# Designing a minibinder for a *Rhizoctonia solani* Hop2 protein

The target is the homologous-pairing protein 2 (Hop2) winged helix domain-containing protein of *Rhizoctonia solani*.

Target sequence: MVPEKEKTPQLKGKDAEDAVLKYLKKTNRPYGSSDISANLKNAVTKAATQKILLSLAERELVTQKTYGKATYFVAPQTTAEQLAPSEIDALTSELDSTKERVKEKSAEAKRLTAELAKTKSSPTDDELERMVQESEKQIELLTRTLAPLRTGQAPVSESDLARLDADWVRWRSEWVNRKKVFKMLWDIRSDSLSSAEAAALLEDLGVEQDTPEHVDLEKTELCTKFKAKK

Starting minibinder: SIKEKIKALKLINKPPDEEQIKKIKNAIKNNDFSLKEWLKILLLLAYIYARSSDPESIELLKKLIKKIAEEFGLSDEEFKEELKKF

Folding the sequences together gives this model.
């Protein structure tokens, strides 16, 4: 009556279900049930894997698709990790607002830099301030264009996805380059400082170290393997 | 992985802190810019610009470095020495 008991390392019940679901979410690709069992190194038998997948599909925790005689299972594309169109619209709007605030603060710093230059009596950087303000207007226009993506339609076009991908490549590269500029100046200053003295100066300036989130981002495929798309 | 790219973009585009802008404003009010104060402001601006996607920020920093060197009569090597010791 218990033919499903195989070897000691077999997963059962909730553990087997969690392993199957976790594998589908991690890979985010369609697989047949026998492929999933094999990829889990038979920790869940083919029969158990199929029963688990059918149960998960009935509960809408995975998506089942049949193409001809083959049946495939994939993580739901509308999970919290795969955002609905309205959630994409909201996050895109927040991103555009964040970009606008960064431009605003950077333009203010540039304006104040120009005021510092005037205090030391050299006429200098008004044209740079004007260029910053023009860039801000273009960012605002792009922000309004992207914000009204509609719920319930497939409003994210291939060109919108390509633009997001291009934005990531551009701003990742600029972020790295600008961190290098700060690091060059900082290394010169801190070369003669102890760790305690360097930390005190950073605190006095109000410079924040990279957060754990930044360190973790540097380790992700977005930063290390974005060229390896297969 | 639209979600991941958007979150990554927000993380690397985090705006500068309001307190950092206030420090620059306070420096302008004092109107008494020692070389040490200029070098602190330069480091602060470089840090702020490290969080910016503005393409002209590097050129502005280069101009500010040149201006500080000219105002205080510093060669490139003397500028580096002052930066090391403030």
């Amino acid at each position: 009556m218990v033919p499903e008991k195989e070897k000691t390392p077999q997963l059962k019940g909730k553990d087997a279900e969690d392993a199957v679901l976790k594998y589908l979410k991690k890979t985010n690709r369609p697989y047949g049930s026998s492929d999933i069992s094999a990829n889990l190194k038979n920790a869940v038998t083919k029969a158990a894997t199929q029963k688990i997948l059918l149960s998960l599909a009935e509960r809408e925790l995975v998506t089942q698709k049949t193409y001809g005689k083959a049946t495939y299972f994939v993580a739901p594309q509308t999970t919290a990790e795969q955002l609905a169109p309205s959630e994409i619209d909201a996050l895109t709007s927040e991103l555009d607002s964040t970009k606008e605030r960064v431009k605003e603060k950077s333009a203010e710093a540039k304006r104040l830099t120009a005021e510092l230059a005037k205090t030391k009596s050299s006429p200098t950087d008004d044209e740079l301030e004007r260029m910053v303000q023009e860039s801000e207007k273009q960012i605002e226009l792009l922000t309004r264009t992207l914000a009204p993506l509609r719920t319930g339609q497939a409003p994210v076009s291939e060109s919108d996805l390509a633009r997001l991908d291009a934005d990531w490549v551009r701003w990742r590269s600029e972020w790295v380059n600008r961190k290098k500029v700060f690091k060059m100046l900082w290394d010169i200053r801190s070369d003669s400082l102890s760790s305690a003295e360097a930390a005190a100066l950073l605190e006095d300036l109000g410079v924040e170290q990279d957060t754990p989130e930044h360190v973790d981002l540097e380790k992700t495929e977005l930063c290390t393997k974005f060229k390896a798309k297969k | 992985s639209i979600k991941e790219k958007i979150k990554a973009l927000k993380l690397i585009n985090k705006p500068p802190d309001e307190e950092q802008i206030k420090k620059i404003k306070n420096a302008i009010k004092n109107n008494d810019f020692s070389l040490k104060e200029w070098l602190k402001i330069l480091l602060l601006l470089a840090y702020i610009y490290a969080r910016s996607s503005d393409p002209e920020s590097i050129e502005l920093l280069k101009k500010l470095i040149k201006k500080i060197a000219e105002e205080f009569g510093l060669s490139d090597e003397e500028f580096k020495e002052e930066l090391k010791k403030f």

Every structure and outcome here is a computed prediction, not a laboratory measurement.

## Pro16→Thr + Leu45→Phe + Glu56→Gln + Lys85→Gln

Binder Pro16 rests on target Lys105, while the other three residues only graze the target. Is there any binding penalty from these substitutions?

None is predicted, and no bonus either. The pose shifts and Thr16 loses its contact, but new packing elsewhere may compensate. The starting design remains the reference.

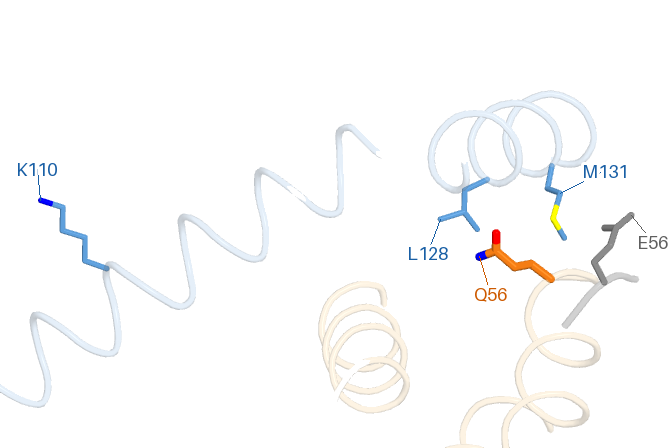
Glu56→Gln with target Lys110, Leu128 and Met131; the old side chain is gray, the new one orange and the target's residues blue. The close-ups each come from a single predicted structure, whose polar contacts are dashed; the discussion ignores those that don't recur across predictions.

## Leu9→His + Lys40→Val + Phe72→Ala

Binder Leu9 lies against target Leu95, Trp168 and Trp171. Binder Lys40 forms a salt bridge with target Asp204, and Phe72 has no steady contact. Do these substitutions improve complementarity?

No, predicted binding worsens sharply, with no reliable pose. Histidine may be too polar for the tryptophan patch, and valine cannot keep the salt bridge.

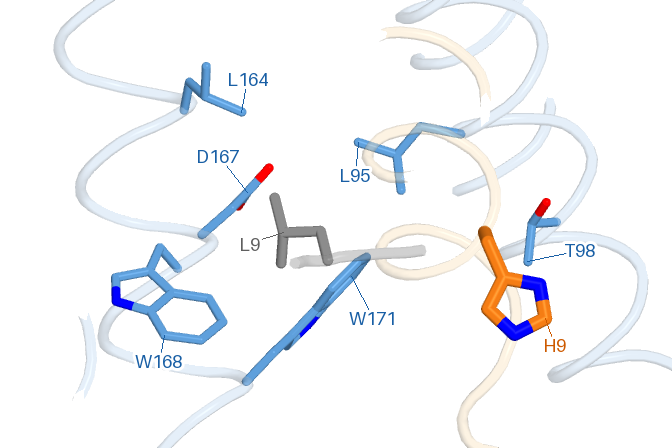
Leu9→His, overlaid on the earlier pose, with target Leu95, Trp168 and Trp171.

## Leu11→Pro + Ile12→Pro + Leu83→Tyr

Binder Leu11 hydrogen-bonds through the backbone to target His214, Ile12 meets target Trp168, Trp171 and Trp175, and binder Leu83 touches target Leu185 and Ile188. How does this candidate change affinity?

It probably lowers it greatly, and the binder cannot be placed with confidence. Proline lacks a backbone hydrogen-bond donor, so two in a row may disrupt the first helix.

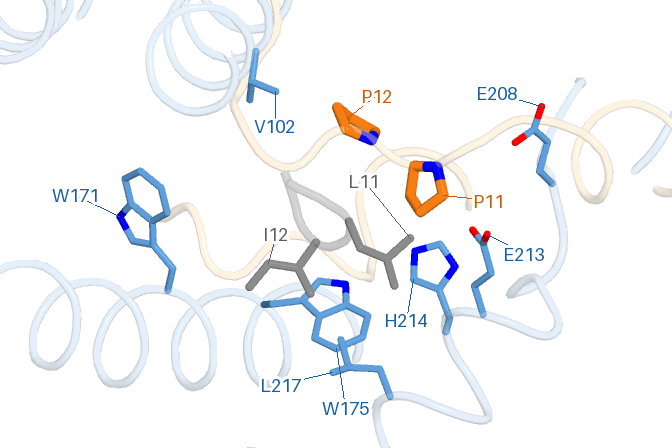
Leu11→Pro + Ile12→Pro, overlaid on the earlier pose, with target Trp171, Trp175 and His214.

## Lys5→Ala + Glu18→Ile + Ile28→Glu + Leu43→Phe

Binder Lys5 and Glu18 pair with target Asp165 and Lys105, respectively. Binder Ile28 touches target Leu112 and Leu116, and Leu43 nestles among target Leu185, Trp186, Arg189 and Leu205. Would you expect these substitutions to help engagement?

No, they should hinder it, and the pose becomes uncertain. Lost salt bridges, a charge beside leucines or crowding at position 43 could each contribute.

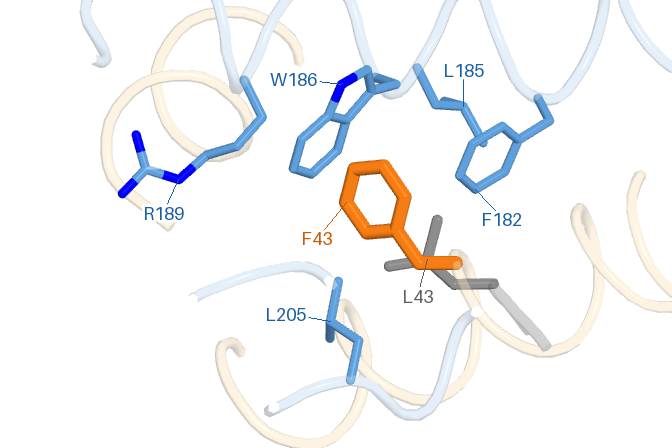
Leu43→Phe with target Leu185, Trp186 and Leu205.

## Lys3→Ile + Ala50→Arg + Lys63→Glu + Glu71→Lys

Binder Lys3, Lys63 and Glu71 touch target Leu83, Leu128 and Lys120, respectively, while Ala50 brushes target Arg178 and Lys179. Do these substitutions carry a binding penalty?

Yes, a penalty is predicted, with no dependable pose. Arg50 and Lys71 would bring positive charge near basic target residues, which may be unfavorable.

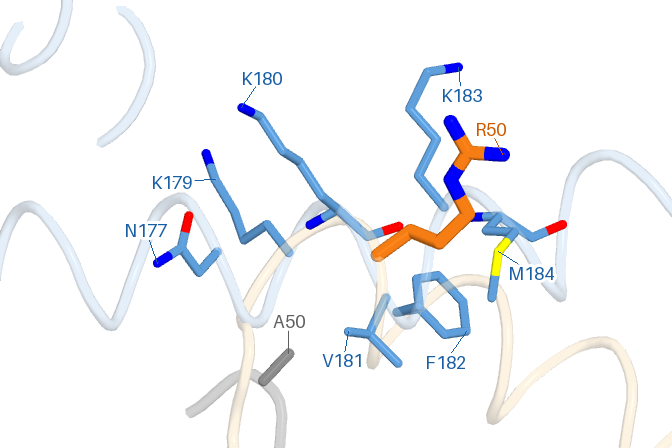
Ala50→Arg, overlaid on the earlier pose, with target Lys179 and Phe182.

## Tyr47→Asn + Lys62→His + Lys80→Phe

Binder Tyr47 contacts target Phe182, Val207 and Glu208, hydrogen-bonding to the Glu208 backbone. Binder Lys62 has no steady partner, and Lys80 grazes target Ile188. Does this candidate fit the target better?

Yes, predicted binding improves greatly, and it becomes the reference. Asn47 keeps the hydrogen bond, and Phe80 settles on target Ile188, a natural partner for a nonpolar ring. Binder Arg51 replaces Lys14 in a salt bridge with target Glu208, perhaps using room the tyrosine vacates.

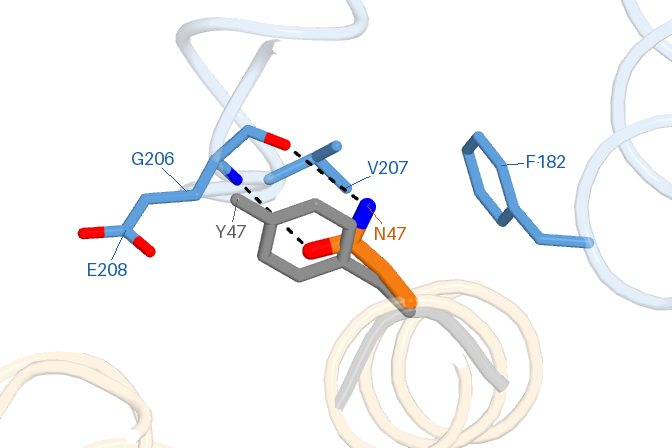
Tyr47→Asn with target Phe182, Val207 and Glu208.

## Gln20→Ser + Ile28→Lys + Leu60→Arg

Binder Gln20 hydrogen-bonds to the backbone of target Gly206, Ile28 touches target Leu112 and Leu116, and Leu60 touches target Lys110 and Leu128. What happens to affinity?

It probably falls. In a shifted pose, Lys28 pairs with target Asp125, but Ser20 loses the hydrogen bond and Arg60 approaches the like-charged target Arg130. The new salt bridge apparently cannot cover these costs.

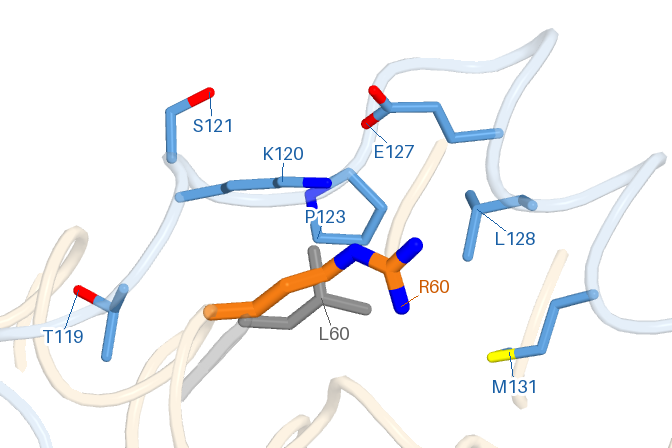
Leu60→Arg with target Lys120, Glu127 and Leu128.

## Lys10→Leu + Pro15→Trp + Lys40→Val + Pro55→Gln

Binder Lys10 and Lys40 pair with target Glu94 and Asp204, respectively. Binder Pro15 rests on target Arg101 and Val102, and Pro55 has no steady contact. Should these substitutions help the binder engage?

No, they should hinder it badly, and no trustworthy pose emerges. Removing both salt bridges while adding a bulky tryptophan may explain this.

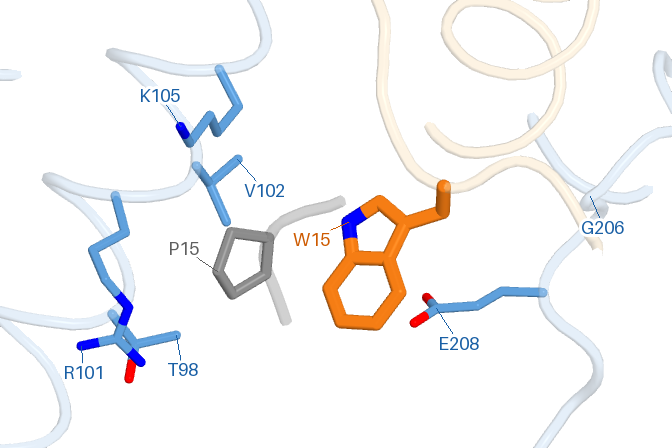
Pro15→Trp, overlaid on the earlier pose, with target Arg101 and Val102.

## Leu9→Ile + Ile65→Phe + Lys84→Arg

Binder Leu9 touches target Asp167, Trp168 and Trp171, and Ile65 has no steady contact. Binder Lys84 meets target Ile188 and hydrogen-bonds through the backbone to target Arg189. Is there a binding penalty here?

None; the prediction is a bonus, making this the new reference. As the pose shifts, Ile9 adds target Leu142 and Phe65 reaches target Leu116. Arg84 keeps the old contacts and pairs with target Glu108, though it also nears target Lys105. Extending contacts while preserving existing ones plausibly helps.

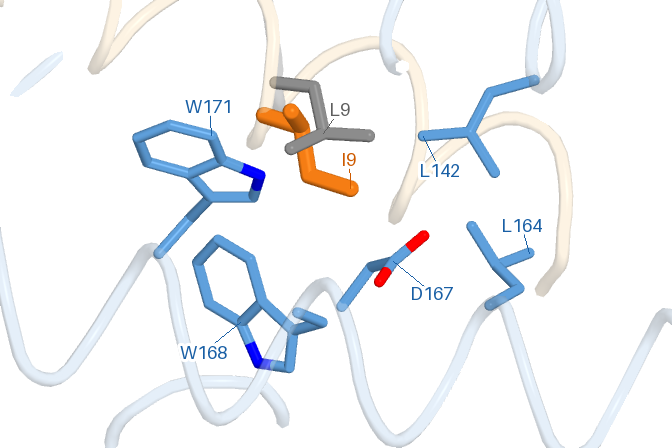
Leu9→Ile with target Leu142, Trp168 and Trp171, the old binder overlaid on the new pose.

## Lys10→Ala + Arg51→Met + Phe65→Met + Glu81→Asp

Binder Arg51 hydrogen-bonds to the target's Glu208 backbone and pairs with its Asp210. Binder Phe65 touches target Leu116, while Lys10 and Glu81 make only glancing contact. Does complementarity improve?

No, predicted binding is much worse, and the pose is unresolved. Methionine cannot reproduce arginine's polar bonds to this acidic loop, a likely contributor.

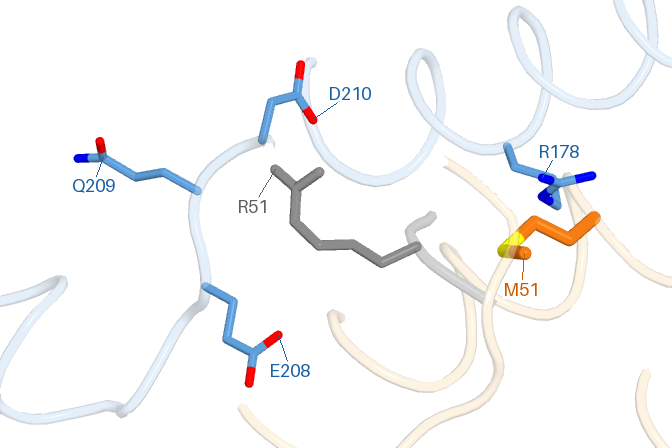
Arg51→Met, overlaid on the earlier pose, with target Glu208 and Asp210.

## Lys5→Leu + Ala46→Met + Asp76→Tyr

Binder Lys5 pairs with target Asp165, Ala46 sits against target Phe182, and Asp76 hydrogen-bonds to target Thr113. How does affinity respond?

It probably drops steeply, with no convincing placement of the binder. Leucine forfeits the salt bridge, and methionine may not fit where alanine does.

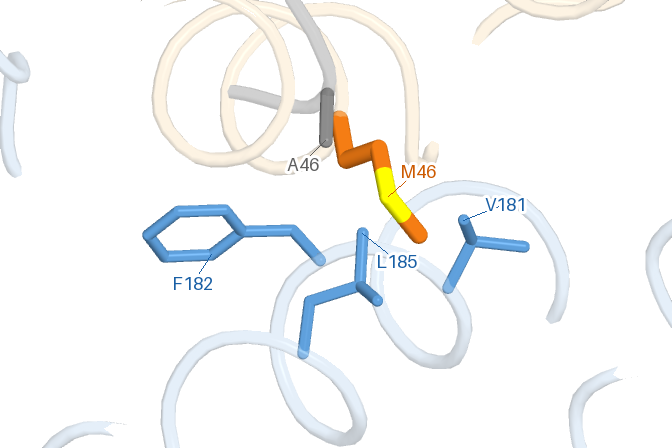
Ala46→Met, overlaid on the earlier pose, with target Val181, Phe182 and Leu185.

## Ile2→Val + Asn47→Tyr + Ala50→Arg

Binder Ile2 touches target Leu149, Val156, Leu161 and Leu164. Binder Asn47 meets target Phe182 and Val207, and Ala50 meets target Lys179. Would you expect better engagement?

No, it should weaken. Val2 loses target Val156 and Leu161. Tyr47 touches target Glu208 and Arg50 pairs with target Asp210, but binder Arg51 loses its packing and salt bridge there. The larger side chains may displace it.

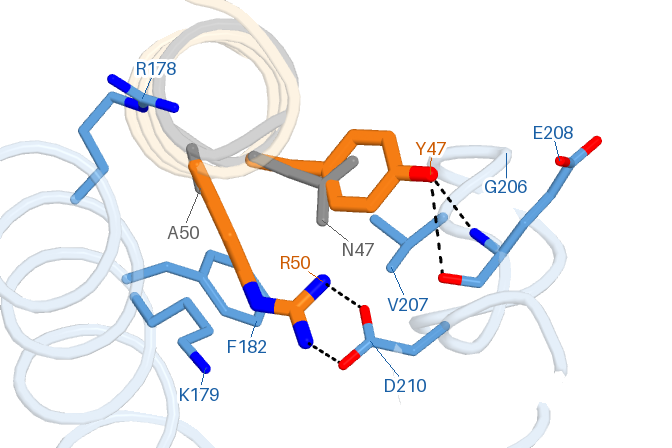
Ala50→Arg + Asn47→Tyr with target Phe182, Glu208 and Asp210.

## Lys10→Glu + Glu56→Lys + Asp76→Ile + Leu83→Gln

Binder Lys10 and Glu56 only skim the target, Asp76 hydrogen-bonds to target Thr113, and binder Leu83 lies on target Leu185 and Ile188. Do these substitutions cost any binding?

Yes, a large penalty is predicted. The pose shifts, and although Glu10 pairs with target Arg150, Ile76 and Gln83 lose contact. Binder Phe80 and Arg84 also leave target Ile188, suggesting that leucine helps seat this helix.

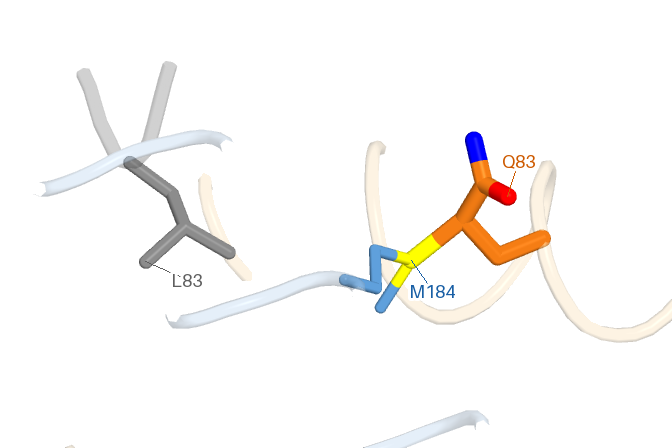
Leu83→Gln with target Met184, the old binder overlaid on the new pose.

## Lys5→Glu + His62→Tyr + Glu77→Lys + Leu83→Met

Binder Lys5 pairs with target Asp165, His62 touches target Lys120, Glu77 grazes target Ser106, and binder Leu83 meets target Leu185 and Ile188. Is the interface more complementary with these substitutions?

No, modelled binding deteriorates greatly, leaving no reliable pose. Glu5 would likely repel target Asp165, and methionine may not match leucine's shape.

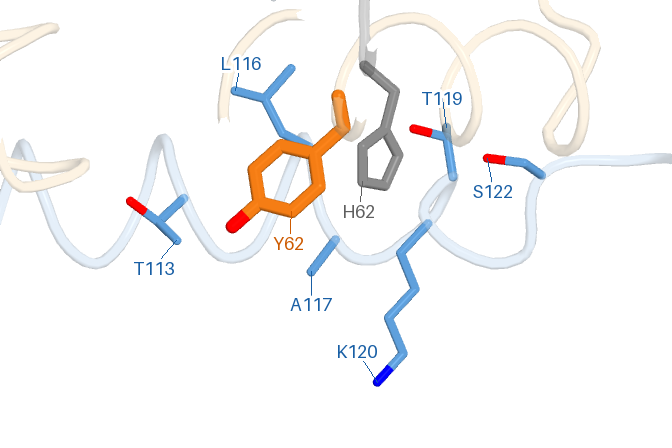
His62→Tyr, overlaid on the earlier pose, with target Leu116 and Lys120.

## Lys3→Tyr + Lys40→Val + Phe86→Asp

Binder Lys3 brushes target Leu149, Lys40 engages target Asp204 and Leu205, and Phe86 rests on target Arg189. How does this candidate affect affinity?

It probably lowers it. Tyr3 finds target Leu146, but Val40 loses the salt bridge and Asp86 only grazes target Arg189. Backbone hydrogen bonds from binder Leu11 and Arg84 also disappear. Despite its opposite charge, aspartate seems a poor replacement for a ring against this arginine.

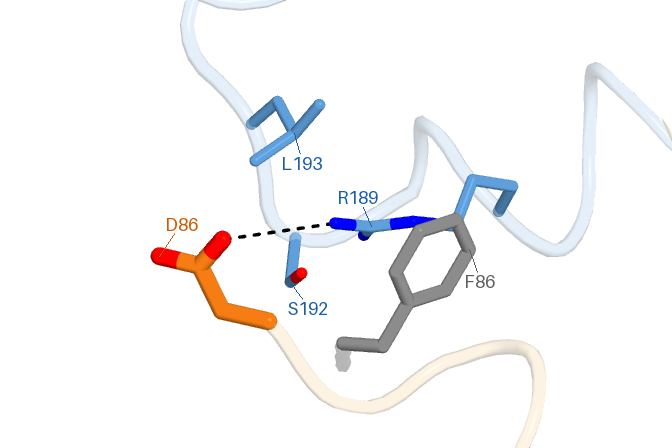
Phe86→Asp with target Arg189, Ser192 and Leu193.

## Ile21→Leu + Ser53→His + Ile58→Gly + His62→Ile

Binder Ile21 has no steady contact, Ser53 grazes target Trp171 and Arg178, and Ile58 and His62 touch target Thr119 and Lys120, respectively. Would you expect these substitutions to help?

Yes, they should, and this candidate becomes the reference. The pose shifts, His53 settles against target Trp171, and binder Tyr49 gains target Val181. Leu21, Gly58 and Ile62 make no steady contact. Ring-to-ring packing may explain the gain, though His53 is never tested alone.

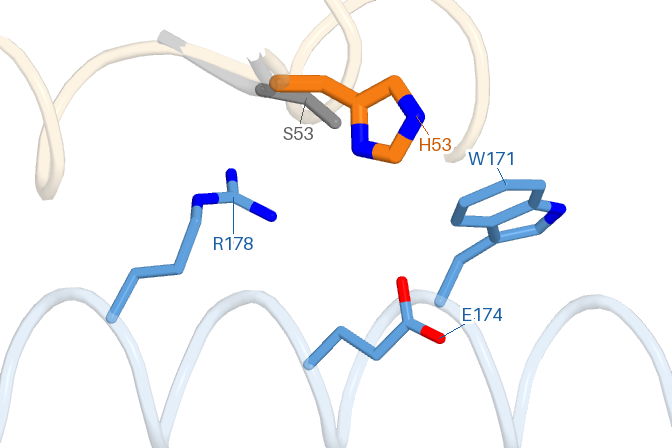
Ser53→His with target Trp171, Glu174 and Arg178, the old binder overlaid on the new pose.

## Leu11→Ile + Pro15→Asp + Phe86→Tyr

Binder Leu11 contacts target Glu213, His214 and Leu217, Pro15 has no steady partner, and Phe86 contacts target Arg189. Is there any binding penalty from this candidate?

Yes, one is predicted. The pose shifts, yet Ile11 and Tyr86 keep the same partners and Asp15 has none, so the contacts do not explain the loss.

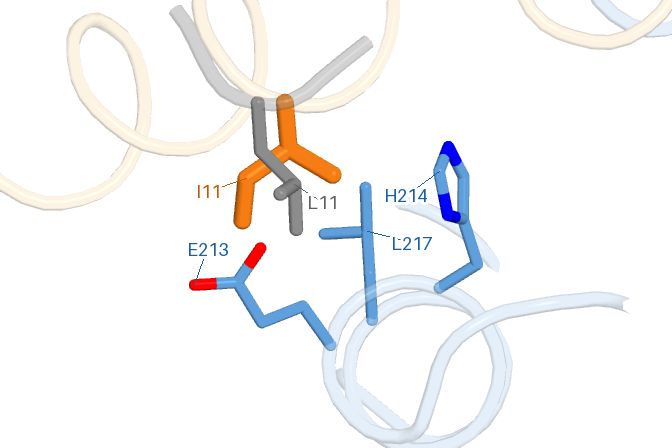
Leu11→Ile with target Glu213, His214 and Leu217.

## The best design and what the target wants

The best design carries Leu9→Ile + Ile21→Leu + Tyr47→Asn + Ser53→His + Ile58→Gly + Lys62→Ile + Ile65→Phe + Lys80→Phe + Lys84→Arg. It is predicted to bind far better than the start, with a confidently modelled interface.

Final sequence: SIKEKIKAIKLINKPPDEEQLKKIKNAIKNNDFSLKEWLKILLLLANIYARSHDPESGELLIKLFKKIAEEFGLSDEEFFEELRKF

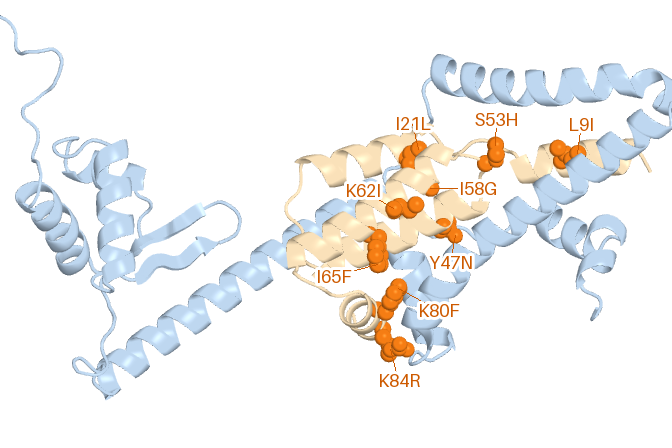
The whole final complex, with the target pale blue, the binder pale orange and side chains that differ from the start as orange spheres.

Because substitutions come in groups, preferences at individual positions are inferences. The predictions favor nonpolar packing along the target's C-terminal helices. Binder Ile2 and Ile6 cover target Leu164, Ile9 and Ile12 cover Trp168 and Trp171, and His53 adds a ring beside Trp171. Binder Leu11 meets target His214 and Leu217, while Leu43, Phe80 and Leu83 cover the patch around target Leu185 and Ile188. Binder Phe86 supplies a ring against target Arg189.

Around this packing, the predictions favor positive charges: binder Lys5 for target Asp165, Lys40 for Asp204, and Arg51 for the Glu208 loop. Compact side chains seem to suit binder positions 46, 47 and 50, with Asn47 bonding to the target's Glu208 backbone.

The predictions argue against removing those charges, putting prolines in the first helix, replacing binder Leu83, or adding bulk near target Phe182. A new salt bridge does not appear to repay the loss of established contacts.